# Side-chain choices in an antibody Fv directed at ThiS

This site on the thiamine biosynthesis protein ThiS posed a mixed chemical problem. Aliphatic side chains on its strands lay beside polar loops and a short helix. Covering nonpolar surface generally helps association, but any polar group buried along with it loses its water and needs a new hydrogen-bond partner.

Target sequence: MELIINHTRKTFDVLPATLEALLAIELPQKRKGIAVALNNRIIPQHSWAETFLSDKDSVLIITATQGG

Starting Fv sequence: VH: EVQLVQSGAEVKKPGSSVKVSCKASGGTYNLPYDSWVRQAPGQGLEWMGVILPIAGVANYAQKFQGRVTITADESTSTAYMELSSLRSEDTAVYYCARTAYGDNNPIKLRYWGQGTLVTVSS VL: NFMLTQPHSVSESPGKTVTISCTRSSGNIGSAFVQWYQQRPGSAPTTVIYDDDKRPSGVPDRFSGSIDSSSNSASLTISGLKTEDEADYYCQSADNSLNEGVFGGGTKLTVL

Predicted structure:
């Protein structure tokens, strides 16, 4: 099973169930400054735990930087 | 502090479109969400939609789907809200608002623009 | 879809404490964080509470927020009322199924 994360295919033996589960894998130490879009829709933080992932979903994960 | 400066008041005829700009200045961060909220005269606040400017991805409130377009120009730190097929009930003050640095939730509005009055009349 | 219901107006004397309620019509108030915004006459809103009970920097600690699951409501409490607190106050939550912000109807606070 796979996801498209930041325009790159990533394969999983078991797909993370939710966006929250995916973020725990992809950004295990980051808690703030995270923006997420799923299939071209912004998913706010309060919805991450309730947003389920399907095979070949397109996920954008963007982290904030100061002084950019 | 982040400052949001909006374009000036507009008077529009029914059936036309309006495009309001919101330029951000101050602060040193590059990942804020830009949200749009309107307020009809004597009425409360109404959420319209949000953009993530760095990605160009926008969500719209169901009520405005098909009539509202939110865009951003990251190079000028400016967001835009365009509302089409205007009616008299679209007469309102339109606000842009942005999240604080590090906020993961676009509905949390920290910094507000001064508002732009759009009057729709024949 | 749900509504957030606020009293239309509240009033109280300077130095006293007022509580403004925000009741969710369906679903659980605890399913999404609640924000509170202050709007003085002729001005844009400003944020006084976020994430149920947190204050942005610059907001006095006499402003506090709380959640009551049993009444399915959020509350904004303002102690030590000052005349400058006279404003309209809006609660805001999210509709998780639509990923939209939802505002309450607003409450006019008068400080007599």
């Amino acid at each position: 099973m796979e996801l498209i994360i930041n325009h790159t295919r990533k394969t999983f033996d078991v797909l993370p169930a939710t966006l929250e589960a995916l973020l725990a894998i992809e950004l295990p130490q980051k808690r703030k400054g995270i923006a997420v879009a799923l299939n071209n829709r912004i998913i706010p933080q309060h919805s991450w735990a309730e947003t389920f992932l399907s095979d070949k979903d397109s996920v954008l994960i963007i982290t904030a930087t100061q002084g950019g | 502090e982040v400052q949001l400066v909006q374009s000036g008041a507009e008077v529009k005829k029914p059936g036309s479109s309006v495009k309001v700009s919101c330029k951000a200045s101050g602060g040193t961060y590059n990942l804020p969400y830009d949200s749009w909220v309107r307020q009809a005269p004597g009425q409360g606040l109404e959420w319209m939609g949000v953009i993530l400017p760095i990605a160009g991805v926008a969500n719209y409130a169901q009520k405005f789907q098909g009539r509202v377009t939110i865009t951003a120009d990251e190079s000028t730190s400016t967001a835009y809200m365009e509302l089409s097929s205007l009616r008299s009930e679209d007469t309102a003050v339109y606000y842009c608002a942005r999240t604080a640095y590090g906020d993961n939730n676009p509905i949390k509005l920290r910094y507000w623009g001064q508002g732009t009055l759009v009057t729709v009349s024949s | 879809n749900f509504m957030l219901t606020q009293p239309h107006s509240v009033s109280e004397s300077p130095g006293k404490t007022v509580t403004i309620s925000c009741t969710r019509s369906s679903g659980n108030i605890g399913s999404a964080f609640v924000q509170w915004y202050q709007q003085r006459p002729g001005s844009a809103p400003t944020t006084v509470i976020y994430d149920d009970d947190k204050r942005p920097s610059g907001v006095p600690d006499r402003f506090s927020g709380s959640i009551d699951s049993s009444s399915n409501s959020a509350s904004l409490t303002i102690s030590g009322l000052k005349t400058e607190d006279e404003a309209d106050y809006y609660c805001q939550s999210a509709d998780n199924s639509l990923n939209e912000g939802v505002f309450g109807g607003g409450t006019k606070l008068t400080v007599l």

All structures and outcomes here were computed rather than measured, and real binding may differ. Numbering is sequential along each chain, not by an antibody scheme. Antibody residues are marked VH or VL, and unmarked residues belong to ThiS. Each step was built on and compared with the baseline, the best design up to that point.

1. VH Asp103→Ile and VH Asn104→Val were together disfavored by the calculation and set aside. VH Asp103 had only grazed Gly33, but VH Asn104 had hydrogen-bonded to the backbone of Arg31, Gly33 and Ile34 while resting against Lys32, Gln45 and Trp48. A valine side chain cannot form such bonds, a plausible cause of the loss. However, the variant could not be placed reliably, and neither edit was made alone.

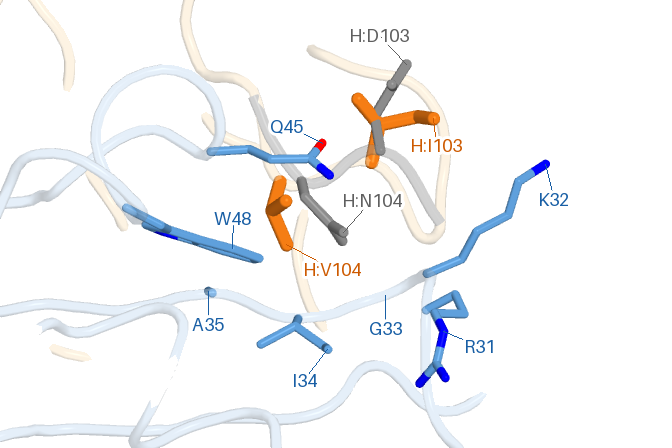
VH Asn104→Val and VH Asp103→Ile are overlaid on the baseline pose near Arg31, Gly33 and Gln45, with old side chains gray, new ones orange and target residues blue. In every panel, a dashed line is a polar contact in that particular model; the text goes by what most predictions agree on, which may be fewer bonds.

2. VH Asn30→His with VH Leu31→Phe made no appreciable difference, and the baseline stood. The histidine traded a hydrogen bond to the Thr65 backbone for contact with Gly68. The leucine had covered Gly33, Ala35, Ile62, Thr63 and Ala64, whereas phenylalanine found no lasting partner. The contacts did not explain why this loss was tolerated.

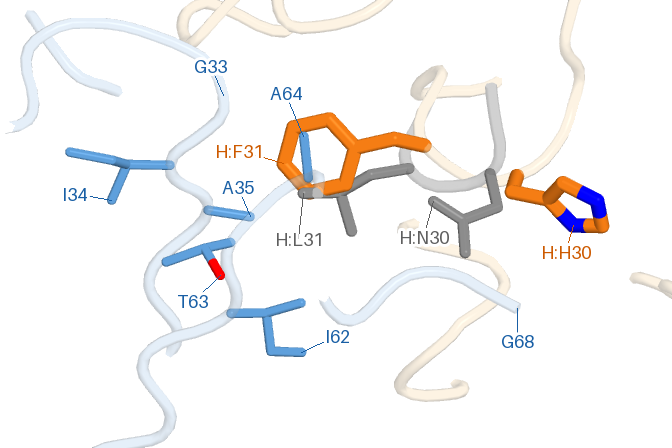
VH Leu31→Phe and VH Asn30→His are shown with Gly33, Ala35, Ile62, Ala64 and Gly68.

3. The calculation was indifferent to VH Tyr101→Leu with VH Ile107→Tyr, and the pair was not kept. The smaller leucine retained Gln66 but lost Ala64, while the new tyrosine reached Pro44. VL contacts with Pro44, His46 and Ser47 disappeared, so gains and losses may have cancelled.

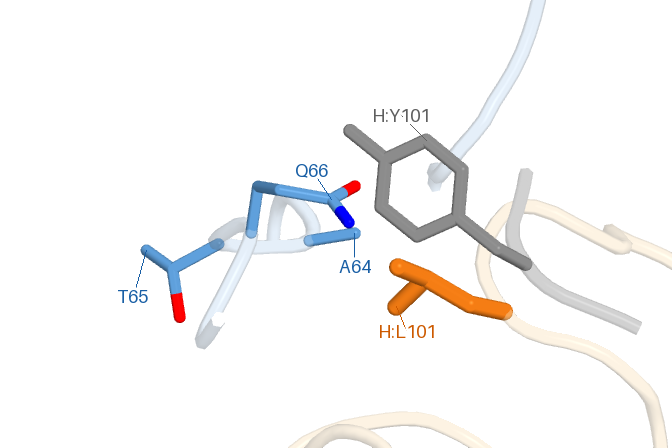
VH Tyr101→Leu is shown beside Ala64, Thr65 and Gln66.

4. VH Asn104→Val with VH Ile107→Ser was disfavored and discarded. No dependable binding geometry emerged. VH Ile107 had made no steady target contact, so suspicion again fell on losing the amide of VH Asn104, a group well suited to pairing with exposed backbone. The accompanying edit prevented a firm assignment.

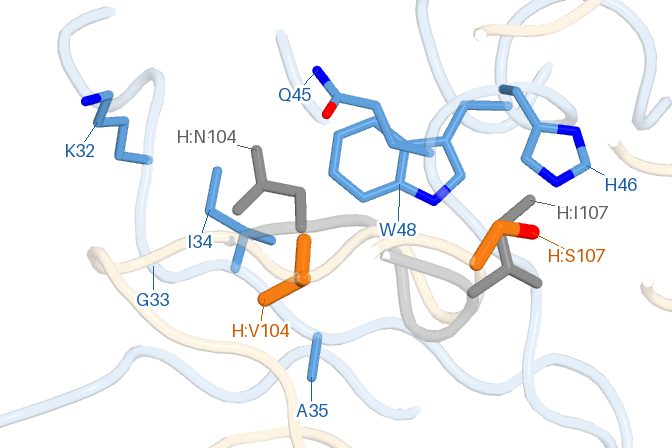
VH Asn104→Val and VH Ile107→Ser are superimposed on the baseline pose near Gly33, Gln45, His46 and Trp48.

5. VH Pro32→Tyr with VH Val57→Ile was strongly favored, and both edits entered the baseline. Isoleucine kept the valine's contacts with Asn40, Arg41 and Ile42 but lost Ala37. Neither residue at VH position 32 engaged the target steadily, although neighboring VH Leu31 gained Ile34. Replacing proline may have relaxed the first VH loop, or the larger isoleucine may have fitted better. These modest contact changes did not account for so large a gain.

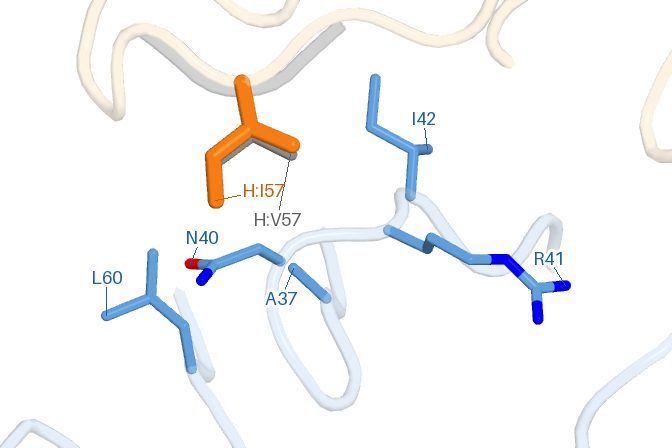
VH Val57→Ile is shown among Ala37, Asn40, Arg41, Ile42 and Leu60.

6. The single edit VH Tyr33→Ile was strongly disfavored and rejected. The tyrosine had lain against Ile42, and without it the model found no convincing arrangement of the complex. Hydrophobicity alone was apparently insufficient: a shorter, β-branched side chain probably could not reproduce the ring's broad face or its support of nearby loops.

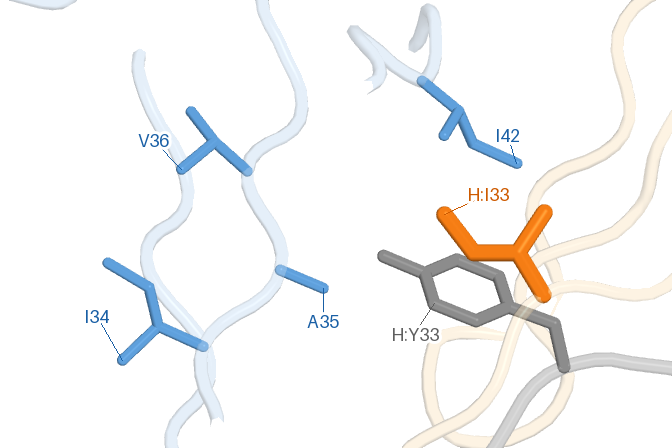
VH Tyr33→Ile is shown with Ile34, Ala35, Val36 and Ile42.

7. The calculation favored VH Asn30→Arg with VH Ile107→Tyr, and both were carried forward. In this baseline the asparagine had hydrogen-bonded to Thr63 and Thr65, whereas arginine made no persistent contact. The tyrosine met Pro44 and His46, whose rings offer good surfaces for an aromatic partner. That packing may have supplied the gain, although the same tyrosine, with a different companion edit in step 3, had reached only Pro44 and brought no net benefit.

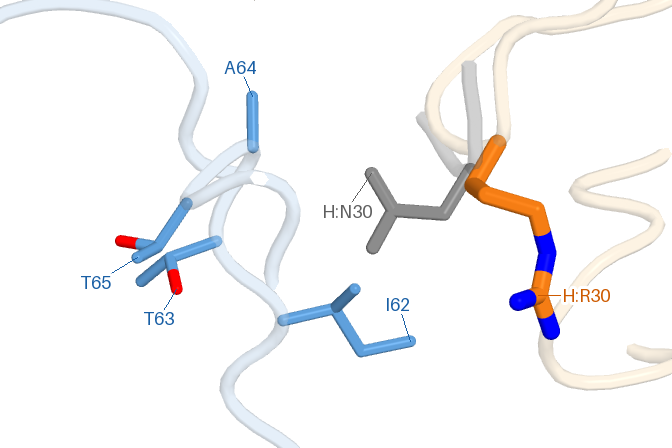
VH Asn30→Arg is shown near Ile62, Thr63, Ala64 and Thr65.

8. VH Asn59→Val combined with VL Asn99→Trp was strongly disfavored, leaving the baseline in place. VH Asn59 had hydrogen-bonded to the Ile42 backbone, and VL Asn99 had bonded to Ser47 while touching Pro44. The variant's placement was uncertain. Removing the first amide may have stranded a backbone group, or the bulky indole may have crowded the interface.

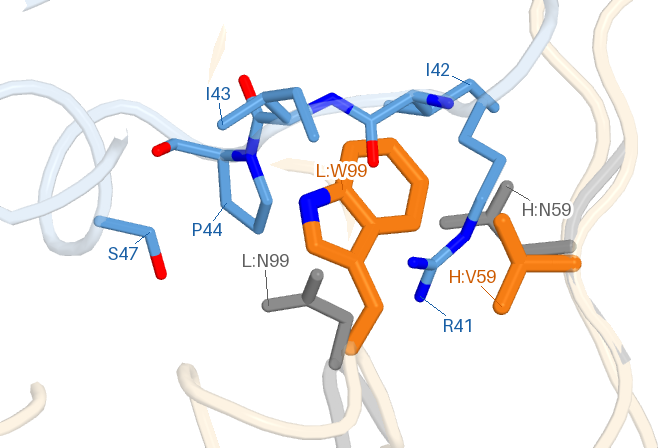
VL Asn99→Trp and VH Asn59→Val are overlaid on the baseline pose near Arg41, Ile42, Pro44 and Ser47.

9. VH Ile51→Phe was strongly disfavored by the calculation and dropped. The isoleucine had scarcely reached Ile42, yet its replacement left no trustworthy model of the complex. Direct contact could not explain this. The larger ring perhaps disturbed packing within VH beneath its second binding loop.

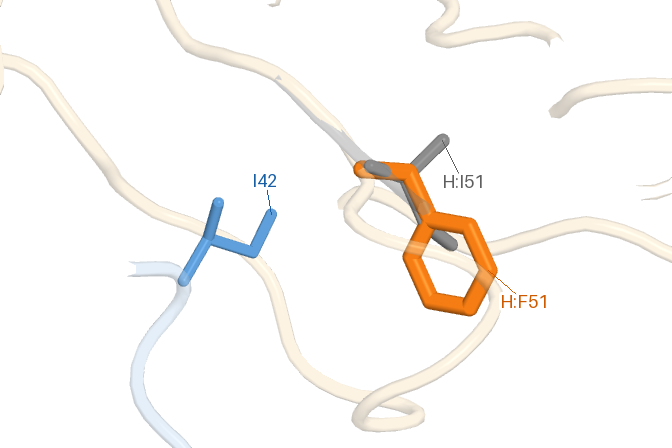
VH Ile51→Phe is superimposed on the baseline pose beside Ile42.

10. VH Leu52→Val with VH Tyr101→Asn was disfavored and not retained. Valine kept Ile42 but exchanged Ala35 for Ile62, and asparagine lost the tyrosine's contact with Ala64 and hydrogen bond to Gln66. VH Tyr29, VH Tyr33 and VH Ala55 picked up nearby contacts, but this repacking apparently did not make up for two smaller side chains.

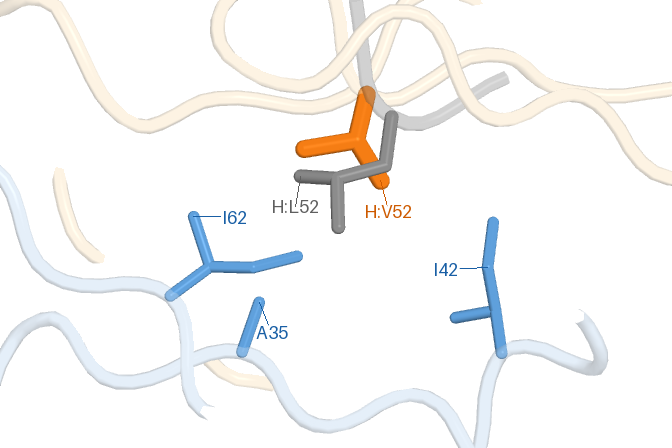
VH Leu52→Val is shown with Ala35, Ile42 and Ile62.

11. VH Leu31→Met proved neutral, so leucine stayed. The flexible methionine preserved contacts with Gly33, Ile34 and Ala64 and added Ala35, Ile62 and Thr63. Together with step 2, this suggested a tolerant position where wider coverage did not raise predicted affinity.

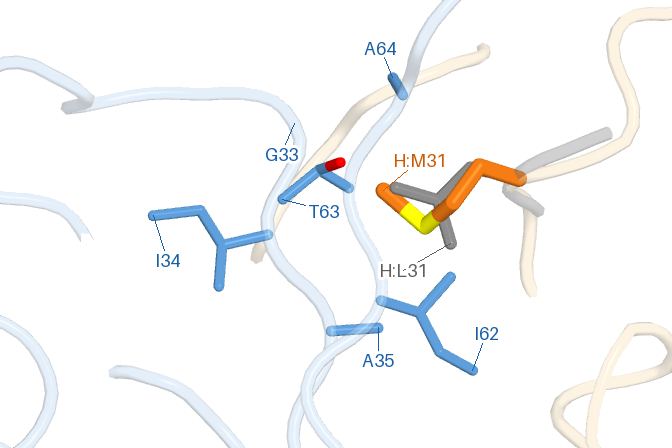
VH Leu31→Met is shown beside Gly33 to Ala35 and Ile62 to Ala64.

12. VL Asn99→His was neither favored nor disfavored, and was not adopted. Histidine kept Pro44, gave up the Ser47 hydrogen bond and reached Arg41, which also gained a backbone-mediated hydrogen bond with VL Leu98. The bond to Ser47 therefore seemed replaceable, making its loss alone an unlikely explanation for step 8.

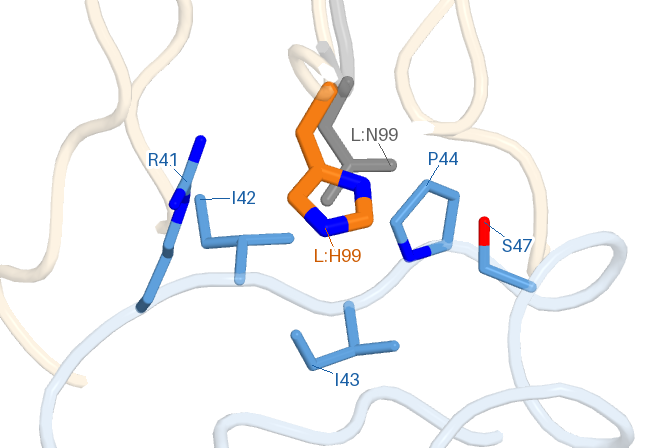
VL Asn99→His is shown near Arg41, Pro44 and Ser47.

13. VH Ile54→Val with VH Tyr101→Phe left the ranking essentially unchanged, and the baseline remained. Valine still touched Ile62. Phenylalanine, lacking the hydroxyl, lost hold of Ala64 and Gln66, while VH Leu31 gained Ile62 and Thr63. The tyrosine's contacts thus appeared dispensable, hinting that step 10 had suffered from shortening VH Leu52 or losing nonpolar bulk at VH position 101.

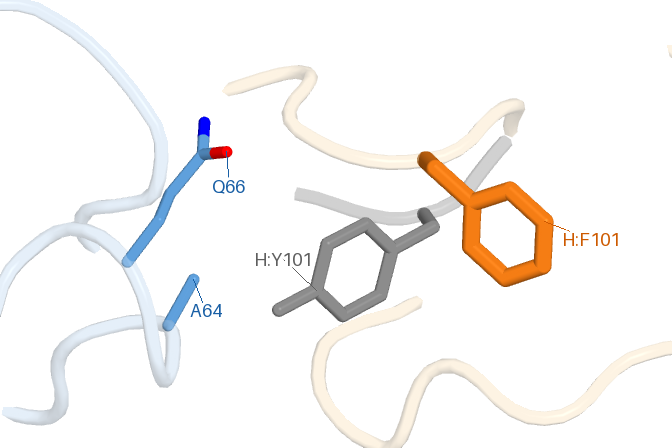
VH Tyr101→Phe is shown with Ala64 and Gln66.

14. The calculation strongly disfavored VH Ile54→Leu with VH Ala58→Leu, and neither was kept. VH Ile54 had rested on Ile62, and VH Ala58 had only brushed Ile42. The variant had no well-defined position on the target. VH position 54 may have needed the β-branching shared by isoleucine and valine, or VH position 58 may have lacked room for leucine.

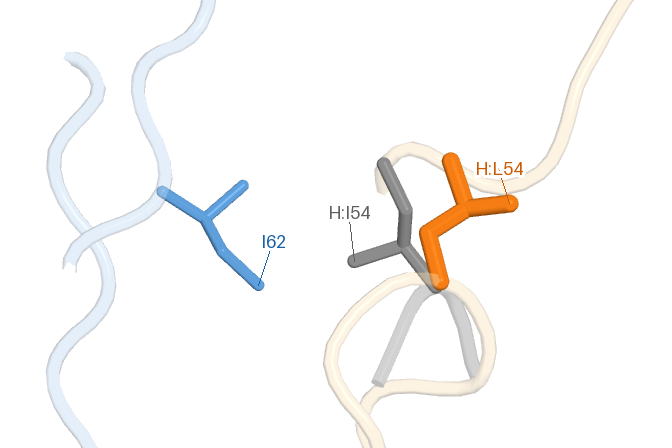
VH Ile54→Leu is overlaid on the baseline pose beside Ile62.

15. VL Phe33→Pro was strongly favored on its own and joined the baseline. Phenylalanine had made no stable contact, whereas the compact proline ring sat against His46. VH Asn104 also recovered packing with Trp48 and a main-chain hydrogen bond with Gln45, although VL Asn96 lost its packing against His46. Proline may have shaped the first VL loop so that the helix seated better against both chains.

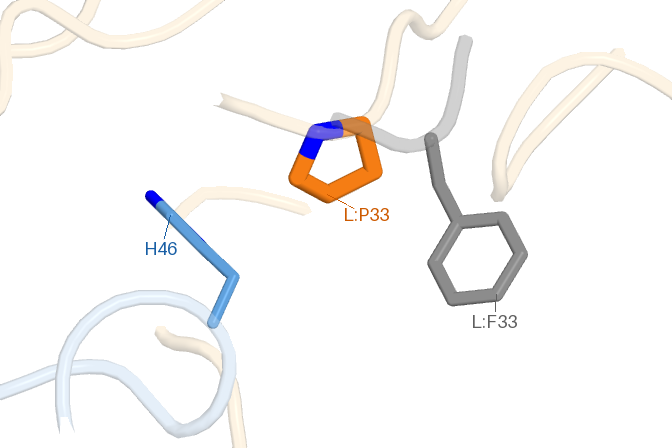
VL Phe33→Pro is shown beside His46.

16. VH Ile57→Tyr with VL Ser31→Asn was disfavored and left out. Tyrosine reached Ala37 and Leu60 and hydrogen-bonded to Asn40, but abandoned Ile42. Both residues at VL position 31 merely skimmed His46. Since valine and isoleucine at VH position 57 had each covered Ile42, losing that nonpolar contact was a plausible, though unisolated, cause.

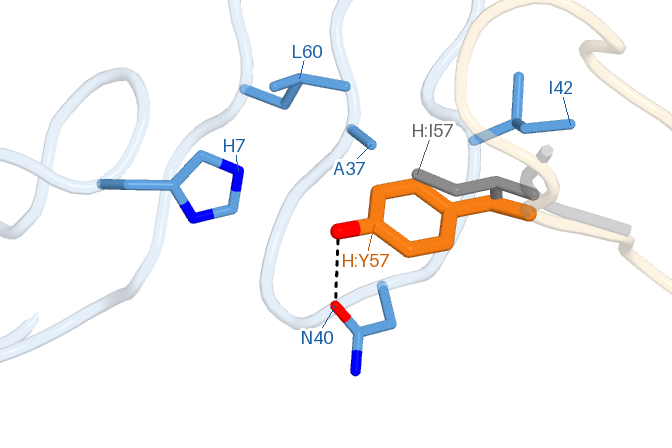
VH Ile57→Tyr is shown among His7, Ala37, Asn40, Ile42 and Leu60.

The best design overall came from step 15 and carried VH Asn30→Arg, VH Pro32→Tyr, VH Val57→Ile, VH Ile107→Tyr and VL Phe33→Pro. It was strongly favored over the start, and its interface was predicted with confidence.

Final Fv sequence: VH: EVQLVQSGAEVKKPGSSVKVSCKASGGTYRLYYDSWVRQAPGQGLEWMGVILPIAGIANYAQKFQGRVTITADESTSTAYMELSSLRSEDTAVYYCARTAYGDNNPYKLRYWGQGTLVTVSS VL: NFMLTQPHSVSESPGKTVTISCTRSSGNIGSAPVQWYQQRPGSAPTTVIYDDDKRPSGVPDRFSGSIDSSSNSASLTISGLKTEDEADYYCQSADNSLNEGVFGGGTKLTVL

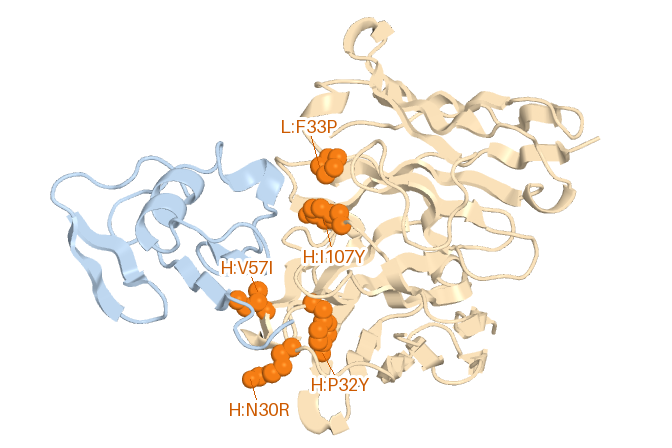
The whole final complex is shown with ThiS pale blue, the Fv pale orange and side chains that differ from the start as orange spheres.

Against this target, the predictions favored nonpolar cover over Ala35, Ile42 and Ile62, supplied by an aromatic ring at VH position 33 and aliphatic side chains at VH positions 52, 54 and 57. They favored designs that paired exposed target backbone with the amides of VH Asn59 and VH Asn104 and the main chain of VH Gly102. Around Pro44 and His46 they favored rings, namely VH Pro106, VH Tyr107 and, most clearly, VL Pro33. VH positions 30, 31 and 101 and VL position 99 allowed some variation.

The clearest edits to avoid were isoleucine in place of VH Tyr33 and phenylalanine in place of VH Ile51. Paired edits also cautioned against removing the backbone-binding amides, shortening VH Leu52, or adding much bulk at VH positions 57 and 58 or VL position 99. Above all, the predictions favored keeping Ile42 covered and the target's backbone paired over simply adding contacts.